Client: What surface does my antibody Fv cover on its target, a START domain-containing protein from an unclassified Flavobacterium?

Target sequence: MQTFKNPDDVTLHKYPLTPQEWVTNPTIQFTVAKDRIVHKGDRIHCCTTMKKTGPDSGSVIDIYYYINEITDFRPSMVHPSMLTVVTAKAKRLEL

Starting Fv: VH: QVQLVQSGAEVKKPGSSVKVSCKASGGSSSIRYQKFSWVRQAPGQGLEWMGGIFPLFDSINYAQKFQGRVTITADESTSTAYMELSSLRSEDTAVYYCARILLPYETFVWGQGTTVTVSS VL: DIQMTQSPSSVSTSVGDRVTITCRASQDIETVLAWYQQKPGKAPKLLIYDAKRLDSGVPSRFSGSGSGTDFTLTISTLQPEDFATYYCQQLYSTVETFGGGTKVDIK

In silico complex, binder last:
């Protein structure tokens, strides 16, 4: 399992932002270097957020997207020789 | 939201030069991650790509037709791209557009256009 | 530079008709091609990128197809607002190029 770091290893540009969009297997889209292979079972560290409820309210948690299925890929329109755009079904994890 | 705001219309004599600016405003990304293209359109004619700059890769490219007459630069401190066209002729009369693709979102944005009139 | 040959240069047609516009690249550009709509006095508007992918908010009557050197834009059922000039653009090379355009006019 590889862990890719947003924004340096991949750049996330389509992912769920609200609780209503947090489904079991959300669709994400990201840009990655053409020579970097992303597989099912890899994960992306998206960002951190603040825990809003419970006894540890206010603590910082990490958000990950675990890749369940790569559904599409295409060349980047910005730099097609070096970058690939990947679309995947993913699981949102708070760790 | 990112907007591209271009400099105002210009009237030029043959043989002179014009420099058009394109200021990117809004958004959170450095100009370094933005690919800028310059595209012109003469009256009643089609779109013509002139050149582009992508600061992240130190990439500056020109269409062969404009090689030697066009210079494209970018200024990170002002978030502004520039296109300078020299040795102007009447057939250089056109609307000059800047267009931008932002790396993370691949969003296409066009400036409002700058009319350059070259009159003899 | 990669040459983009767009045809036809113009078409006269009626609301409800199917319109097909083609672009041919002088070399293989994979799928790195965009289609634009332009109305007089306005900047171009992106319709399709990566040969077949609709930009956000573009009606489904627009579709794109092709890869390599031959590409097609189709308007399945022309609407009054679709009378415009259409351009293809390859973005495969760092020296990008546009097709010559196709003016779609009312018959």
């Amino acid at each position: 399992m590889q862990t890719f770091k947003n924004p340096d290893d991949v750049t996330l540009h389509k992912y769920p932002l609200t609780p209503q969009e947090w489904v079991t297997n959300p669709t994400i889209q990201f840009t990655v270097a053409k020579d970097r292979i992303v597989h099912k079972g890899d994960r992306i560290h998206c960002c951190t957020t603040m825990k809003k409820t419970g006894p540890d309210s206010g603590s910082v948690i990490d958000i990950y997207y675990y890749i369940n299925e790569i559904t599409d890929f295409r060349p980047s329109m910005v730099h097609p020789s070096m970058l690939t755009v990947v679309t995947a079904k993913a699981k949102r994890l708070e760790l | 939201q990112v907007q591209l705001v271009q400099s105002g219309a210009e009237v030029k004599k043959p043989g002179s030069s014009v420099k058009v600016s394109c200021k990117a405003s809004g958004g959170s990304s450095s100009i370094r991650y933005q690919k800028f293209s310059w595209v012109r359109q003469a009256p009643g004619q089609g779109l013509e790509w002139m050149g582009g700059i992508f600061p992240l890769f130190d990439s500056i490219n020109y269409a062969q037709k404009f090689q030697g007459r066009v210079t494209i630069t970018a200024d990170e401190s002002t978030s502004t791209a520039y296109m300078e066209l020299s040795s102007l002729r009447s057939e250089d009369t056109a609307v000059y557009y800047c267009a931008r693709i932002l790396l993370p979102y691949e969003t296409f944005v066009w400036g409002q256009g700058t009319t350059v009139t070259v009159s003899s | 530079d990669i040459q983009m040959t767009q045809s036809p240069s113009s078409v006269s047609t009626s609301v409800g008709d199917r319109v097909t516009i083609t672009c041919r690249a002088s070399q293989d550009i994979e799928t790195v091609l965009a289609w634009y709509q332009q109305k007089p006095g306005k900047a171009p508007k992106l319709l399709i990128y990566d040969a077949k992918r609709l930009d956000s908010g573009v009606p489904s009557r627009f579709s794109g197809s092709g890869s390599g050197t031959d590409f097609t834009l189709t308007i399945s059922t022309l609407q009054p607002e679709d009378f415009a000039t259409y351009y293809c653009q390859q973005l495969y090379s760092t020296v990008e190029t546009f097709g010559g355009g196709t003016k779609v006019d009312i018959k």

Consultant: It covers the loop from target S76 to M82 and nearby strands bearing T11, H13, D72 and R74. The heavy chain surrounds target V78, while the light chain lies against R74, P75 and M77. All structures and outcomes here are model predictions, not measurements. Numbering runs sequentially along each chain, without an antibody scheme. Each mutant is built on and compared with the reference, the best design so far.

Client: Is heavy F108Y + light V32L a better binder than the starting design?

Consultant: No, it is predicted to be poorer. In the reference, heavy F108 touches target M77, and light V32 fits against P75, M77 and P80. The mutant has no reliable pose; an added hydroxyl or a longer side chain may crowd this nonpolar patch.

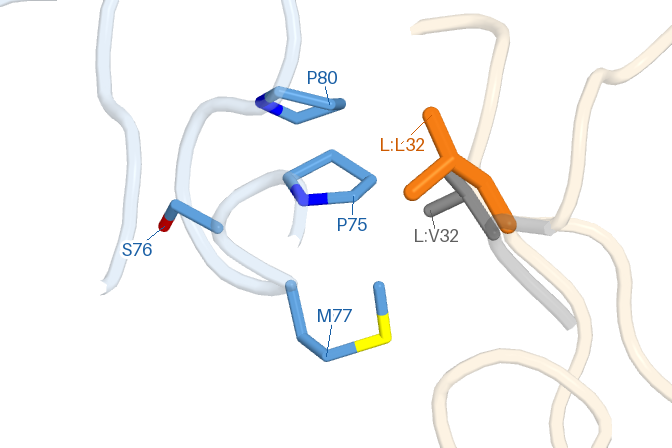
Light V32L overlaid on the reference pose, near target P75, S76, M77 and P80, with the old side chain gray, the new orange and the target blue. Only one of the repeated predictions is pictured each time, with dashes for its possible hydrogen bonds; the text goes by what most predictions agree on, which may be fewer bonds.

Client: Does heavy L103I do anything to binding?

Consultant: Not really, it is predicted to be neutral. This CDR-H3 residue keeps target V78 and trades L83 for T11 and T31, while heavy Y33 gains a hydrogen bond to target D8. Either hydrophobic shape seems acceptable, and the reference stays.

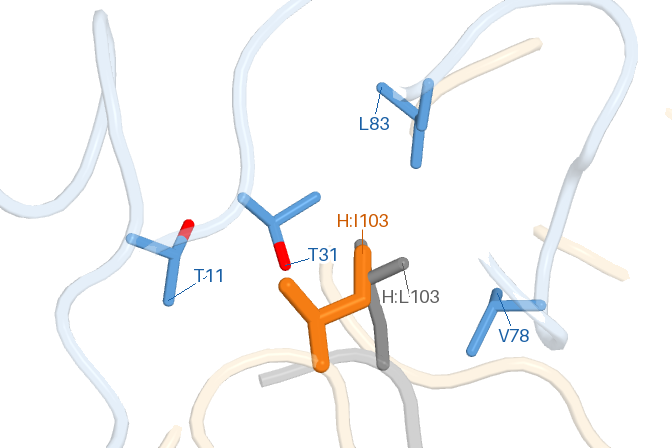
Heavy L103I with target T11, T31, V78 and L83.

Client: Would heavy I101P + Y105G be preferred over the reference?

Consultant: No, the reference is expected to bind better. Its heavy I101 rests on target V78 and heavy Y105 on target H13. The mutant cannot be placed with confidence. Proline restricts a backbone and glycine loosens it, so CDR-H3 may change shape, but their effects are inseparable here.

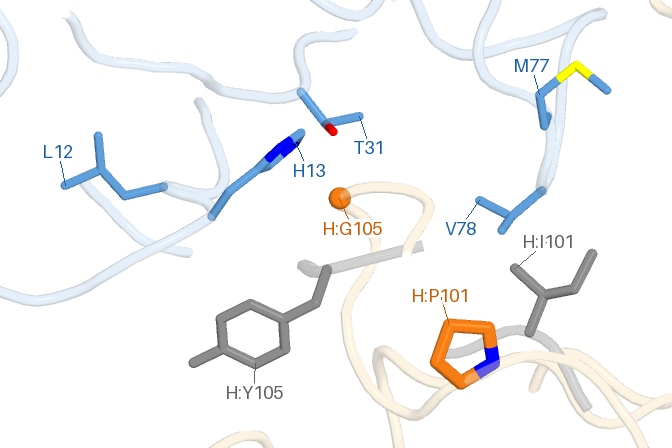
Heavy I101P + Y105G with target L12, H13, T31, M77 and V78.

Client: Is light Y49L + D50S a better binder?

Consultant: No, it is modelled as poorer. Light Y49, in the framework, and light D50, in CDR-L2, both lie against target R74 and M77. The mutant's pose is uncertain, but losing an aromatic face and a negative charge beside arginine could plausibly hurt.

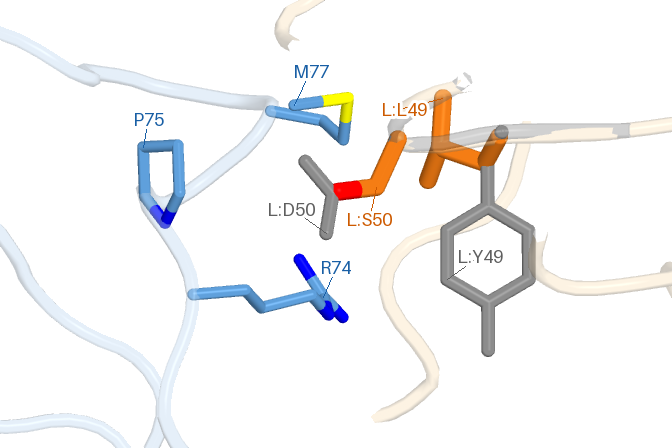
Light Y49L + D50S overlaid on the reference pose, near target R74, P75 and M77.

Client: Does heavy K35R affect binding?

Consultant: Yes, it is predicted to weaken it. Heavy K35, in CDR-H1, touches target V78, and no dependable pose emerges with arginine. Since the charge is preserved, I suspect the bulkier tip fits poorly.

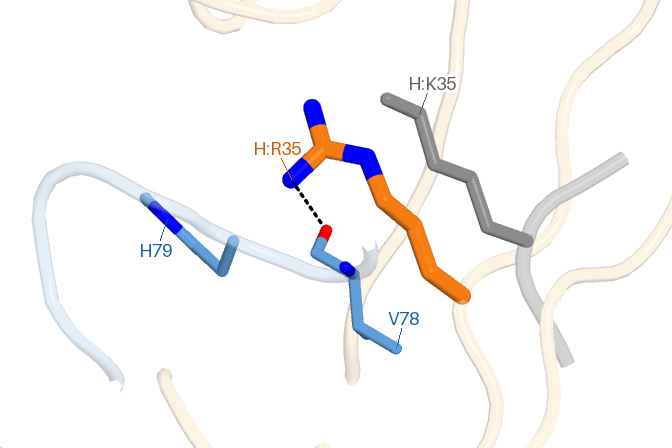
Heavy K35R with target V78 and H79.

Client: Would heavy Y105R + light V32L engage the target better?

Consultant: No, the prediction favors the reference. These replace the ring on target H13 and the valine against target P75, M77 and P80, leaving no trustworthy pose. Both mutants containing light V32L lose, which casts suspicion on it without isolating it.

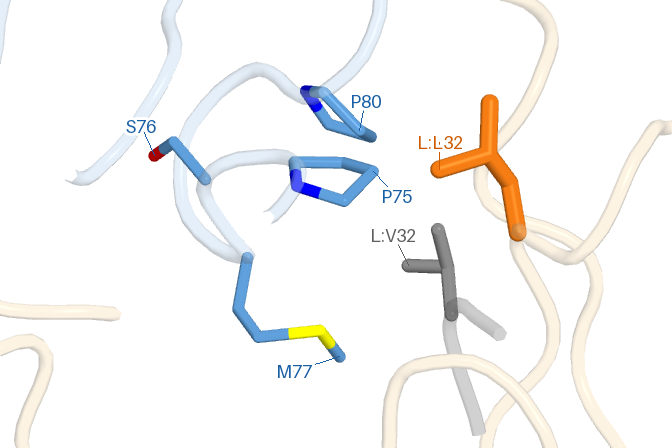
Light V32L with target P75, S76, M77 and P80.

Client: Is heavy E106I a better binder?

Consultant: No, it is computed to be poorer. Heavy E106, in CDR-H3, forms a salt bridge with target R74 and hydrogen bonds to S76 and the M77 backbone. Isoleucine's side chain can make none of these, which probably explains why the mutant finds no convincing pose.

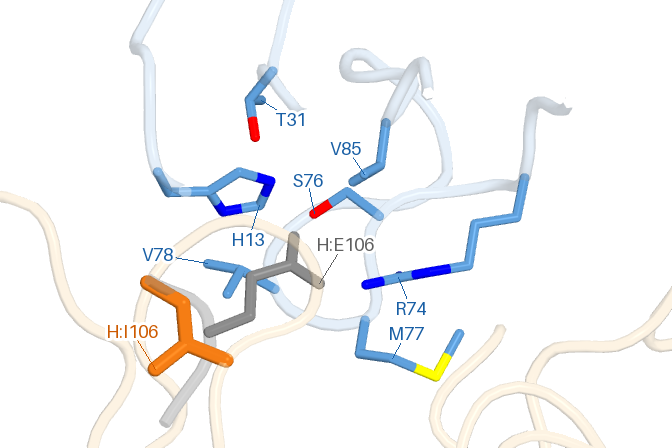
Heavy E106I overlaid on the reference pose, near target H13, T31, R74, S76, M77, V78 and V85.

Client: Does heavy I101T + light V32A change binding?

Consultant: Yes, the model has it weakening. Both mutations reduce nonpolar surface, against target V78 and the P75, M77 and P80 patch respectively. Looser packing is a reasonable guess, although the mutant's placement is unresolved.

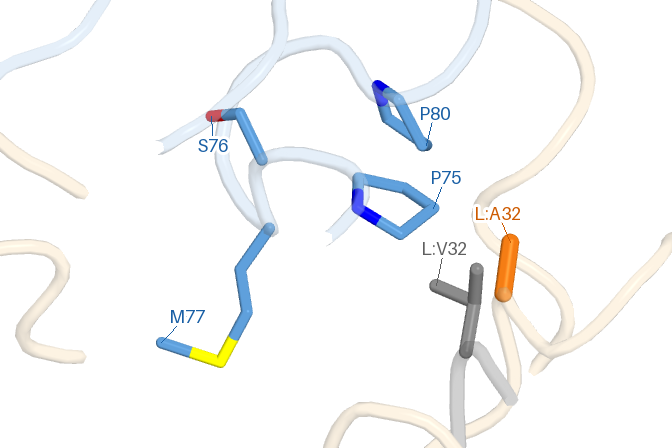
Light V32A with target P75, S76, M77 and P80.

Client: Would light D50W + R53E be preferred?

Consultant: No, neither is predicted to bind better, so the reference stays. Light W50 keeps target R74 and M77, reaches V85 and hydrogen bonds to the P75 backbone. Light R53 pairs with target D72 but sits near the like-charged R74; light E53 pairs with R74 instead. However, heavy E106 loses its links to target R74 and S76, so gains and losses may cancel.

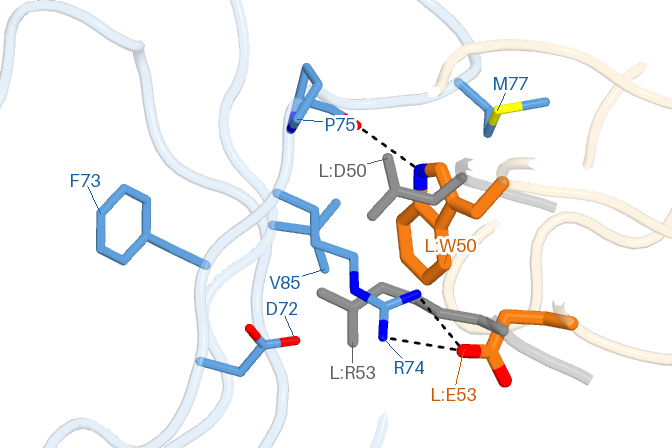
Light D50W + R53E with target D72, F73, R74, P75, M77 and V85.

Client: Is light R53G + Y92G a better binder?

Consultant: No, it is expected to be poorer, and its pose is unclear. Light R53 gives up the side chain that pairs with target D72 and lies along R74, while light Y92, in CDR-L3, only grazes target P80. Lost contacts or more flexible loops could be responsible.

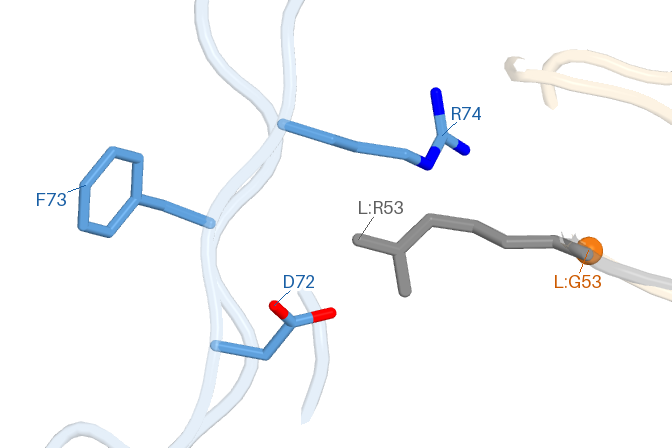
Light R53G overlaid on the reference pose, near target D72, F73 and R74.

Client: Does heavy L102A do anything to binding?

Consultant: Yes, it is predicted to strengthen it, and this becomes the reference. The leucine has no lasting target contact, and alanine only brushes target V78. Contacts don't explain the gain; perhaps a smaller residue lets CDR-H3 settle more easily.

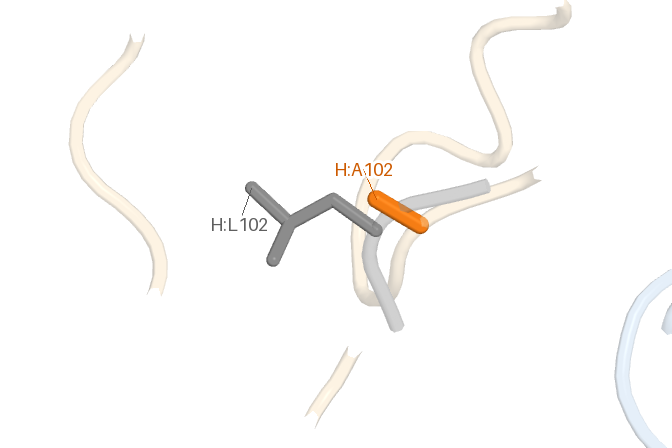
Heavy L102A, with no target residue close enough to draw.

Client: Would heavy S59E + P104V be preferred over that reference?

Consultant: Yes, it is modelled to bind better, and both mutations carry forward. In CDR-H2, heavy S59 has no steady partner, whereas glutamate hydrogen bonds to target H79. Heavy P104 contacts target T11 and H13, with a backbone hydrogen bond to H13, while valine only skims T11, L12 and H13. Heavy E106 also leaves target V78. The H79 bond is a plausible cause, but neither mutation is tested alone.

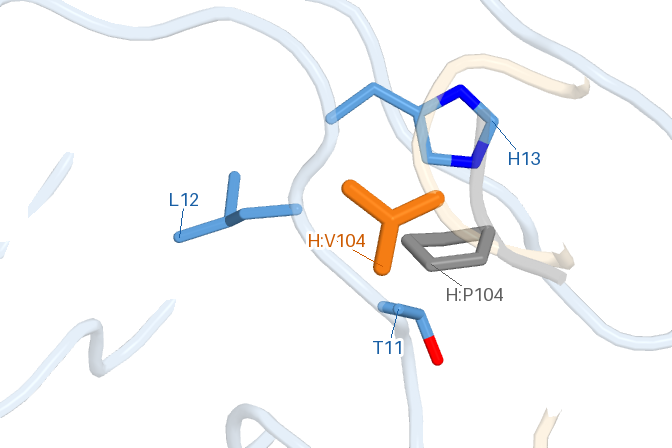
Heavy P104V with target T11, L12 and H13.

Client: Is light L91F a better binder?

Consultant: No, it is predicted to be poorer. This CDR-L3 leucine lightly touches target M77 and P80. Phenylalanine presses on M77, and heavy E106 regains target V78, but light V32 loses M77 and light D50 loses both P75 and M77. The ring seems to displace useful neighbors.

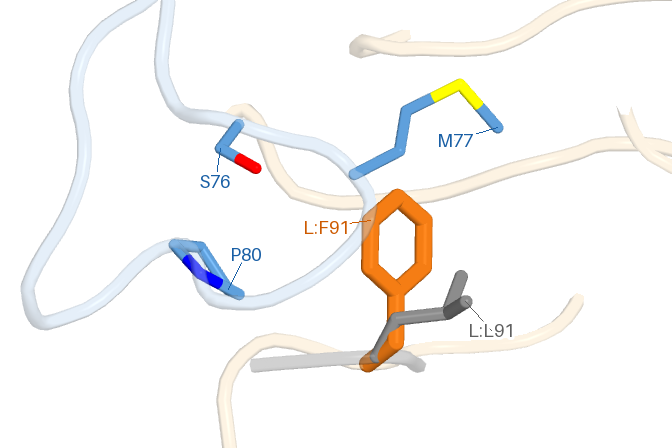
Light L91F with target S76, M77 and P80.

Client: Does heavy K35F + F54Y affect binding?

Consultant: Yes, predicted binding weakens greatly. Both original residues contact target V78; heavy F35 hardly reaches it, and heavy Y54 keeps only H79. Light D50 also loses target P75 and M77, and heavy Y33's new contacts with target P7 and D8 don't compensate. I infer that the fit around V78 is disrupted, by either mutation or both.

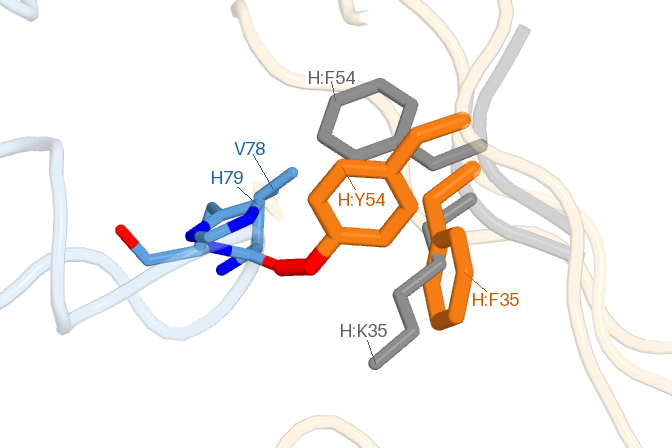
Heavy K35F + F54Y with target V78 and H79.

Client: Would heavy Y33E + Y105G be preferred?

Consultant: Yes, it is expected to bind better and becomes the reference. Heavy position 33, in CDR-H1, has no steady contact before or after. Heavy Y105 lies against target H13 and K14, with backbone hydrogen bonds to H13, whereas glycine scarcely touches H13. Heavy V104 now settles on target T11. Contacts hardly explain the gain, and neither mutation earns sole credit. Still, heavy Y105G also appears in the poorer mutant with I101P, so its context matters.

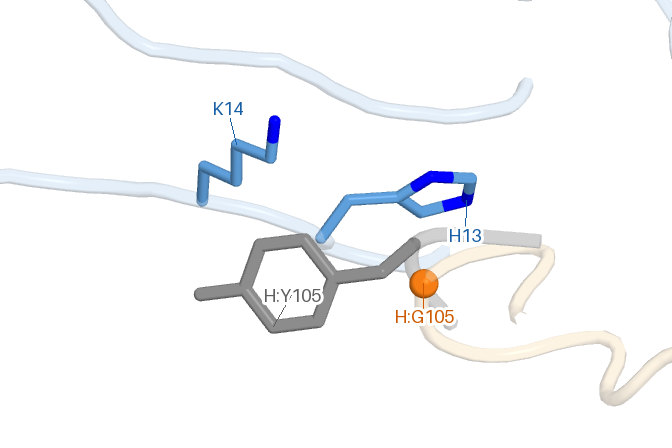
Heavy Y105G with target H13 and K14.

Client: Is heavy E59M + light V32S a better binder?

Consultant: No, it is computed to be poorer. Methionine still touches target H79 but lacks glutamate's hydrogen bond. Serine loses target M77 and only grazes P75 and P80. Heavy K35 and F57 gain contacts, while heavy F54 and light D50 lose some. Each mutation seems to sacrifice matching chemistry, polar at one site and nonpolar at the other.

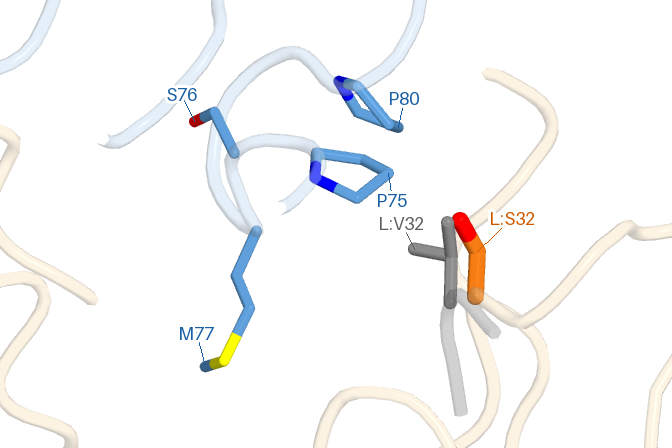
Light V32S with target P75, S76, M77 and P80.

Client: Does heavy E59G + G105D change binding?

Consultant: Yes, it is predicted to weaken it sharply. Heavy G59 loses target H79, and heavy D105 loses even the faint touch on H13. Although heavy D58 picks up a hydrogen bond to H79, heavy K35, heavy E106 and light D50 lose target V78, M77 and P75 respectively. This suggests a wider shift that I cannot assign to either mutation.

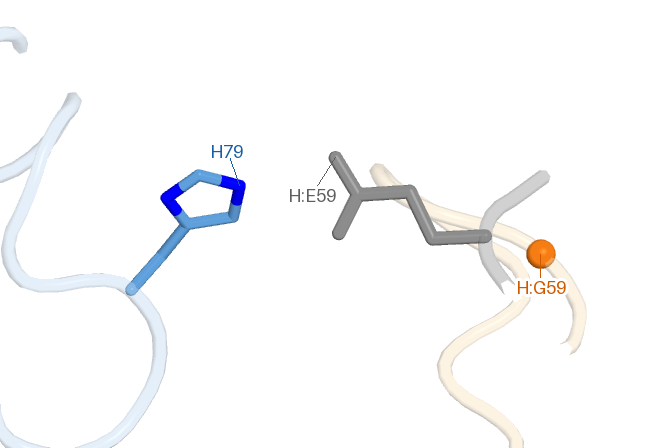
Heavy E59G with target H79.

Client: Which design comes out best overall?

Consultant: The one carrying heavy Y33E + S59E + L102A + P104V + Y105G, with the light chain unchanged. It is predicted to bind far better than the start, with moderate confidence in its interface.

Final Fv: VH: QVQLVQSGAEVKKPGSSVKVSCKASGGSSSIREQKFSWVRQAPGQGLEWMGGIFPLFDEINYAQKFQGRVTITADESTSTAYMELSSLRSEDTAVYYCARIALVGETFVWGQGTTVTVSS VL: DIQMTQSPSSVSTSVGDRVTITCRASQDIETVLAWYQQKPGKAPKLLIYDAKRLDSGVPSRFSGSGSGTDFTLTISTLQPEDFATYYCQQLYSTVETFGGGTKVDIK

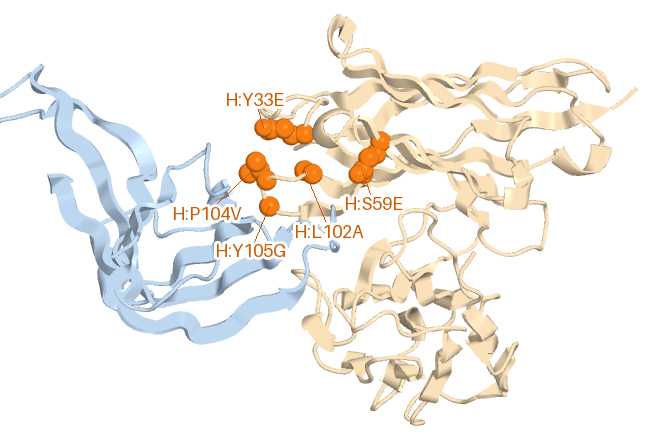
The whole final complex, with the target pale blue, the binder pale orange and side chains that differ from the start as orange spheres.

Client: So what does this target want from a binder?

Consultant: The predictions favor close packing around its loop. Target V78 is held by heavy K35, F54 and I101, and target M77 by heavy F108 and light V32, Y49 and D50. These sites appear to suit aromatic faces and aliphatic side chains of the existing sizes, with valine at light 32.

For polar partners, they favor glutamate at heavy 106, for target R74, S76 and the M77 backbone, and probably glutamate at heavy 59, for target H79, which heavy F54 and F57 also touch. Light R53 pairs with target D72, though glutamate there is tolerated alongside light W50. In CDR-H3, alanine is favored at heavy 102, and the best design has valine at 104 on target T11, glycine at 105 and a backbone hydrogen bond from heavy L103 to target H13.

They argue against extra bulk at heavy 35 or light 91 and a nonpolar replacement for heavy E106. Less certainly, because those mutations come in pairs, they discourage replacing heavy I101 or light V32, or stripping the light-chain side chains beside target R74.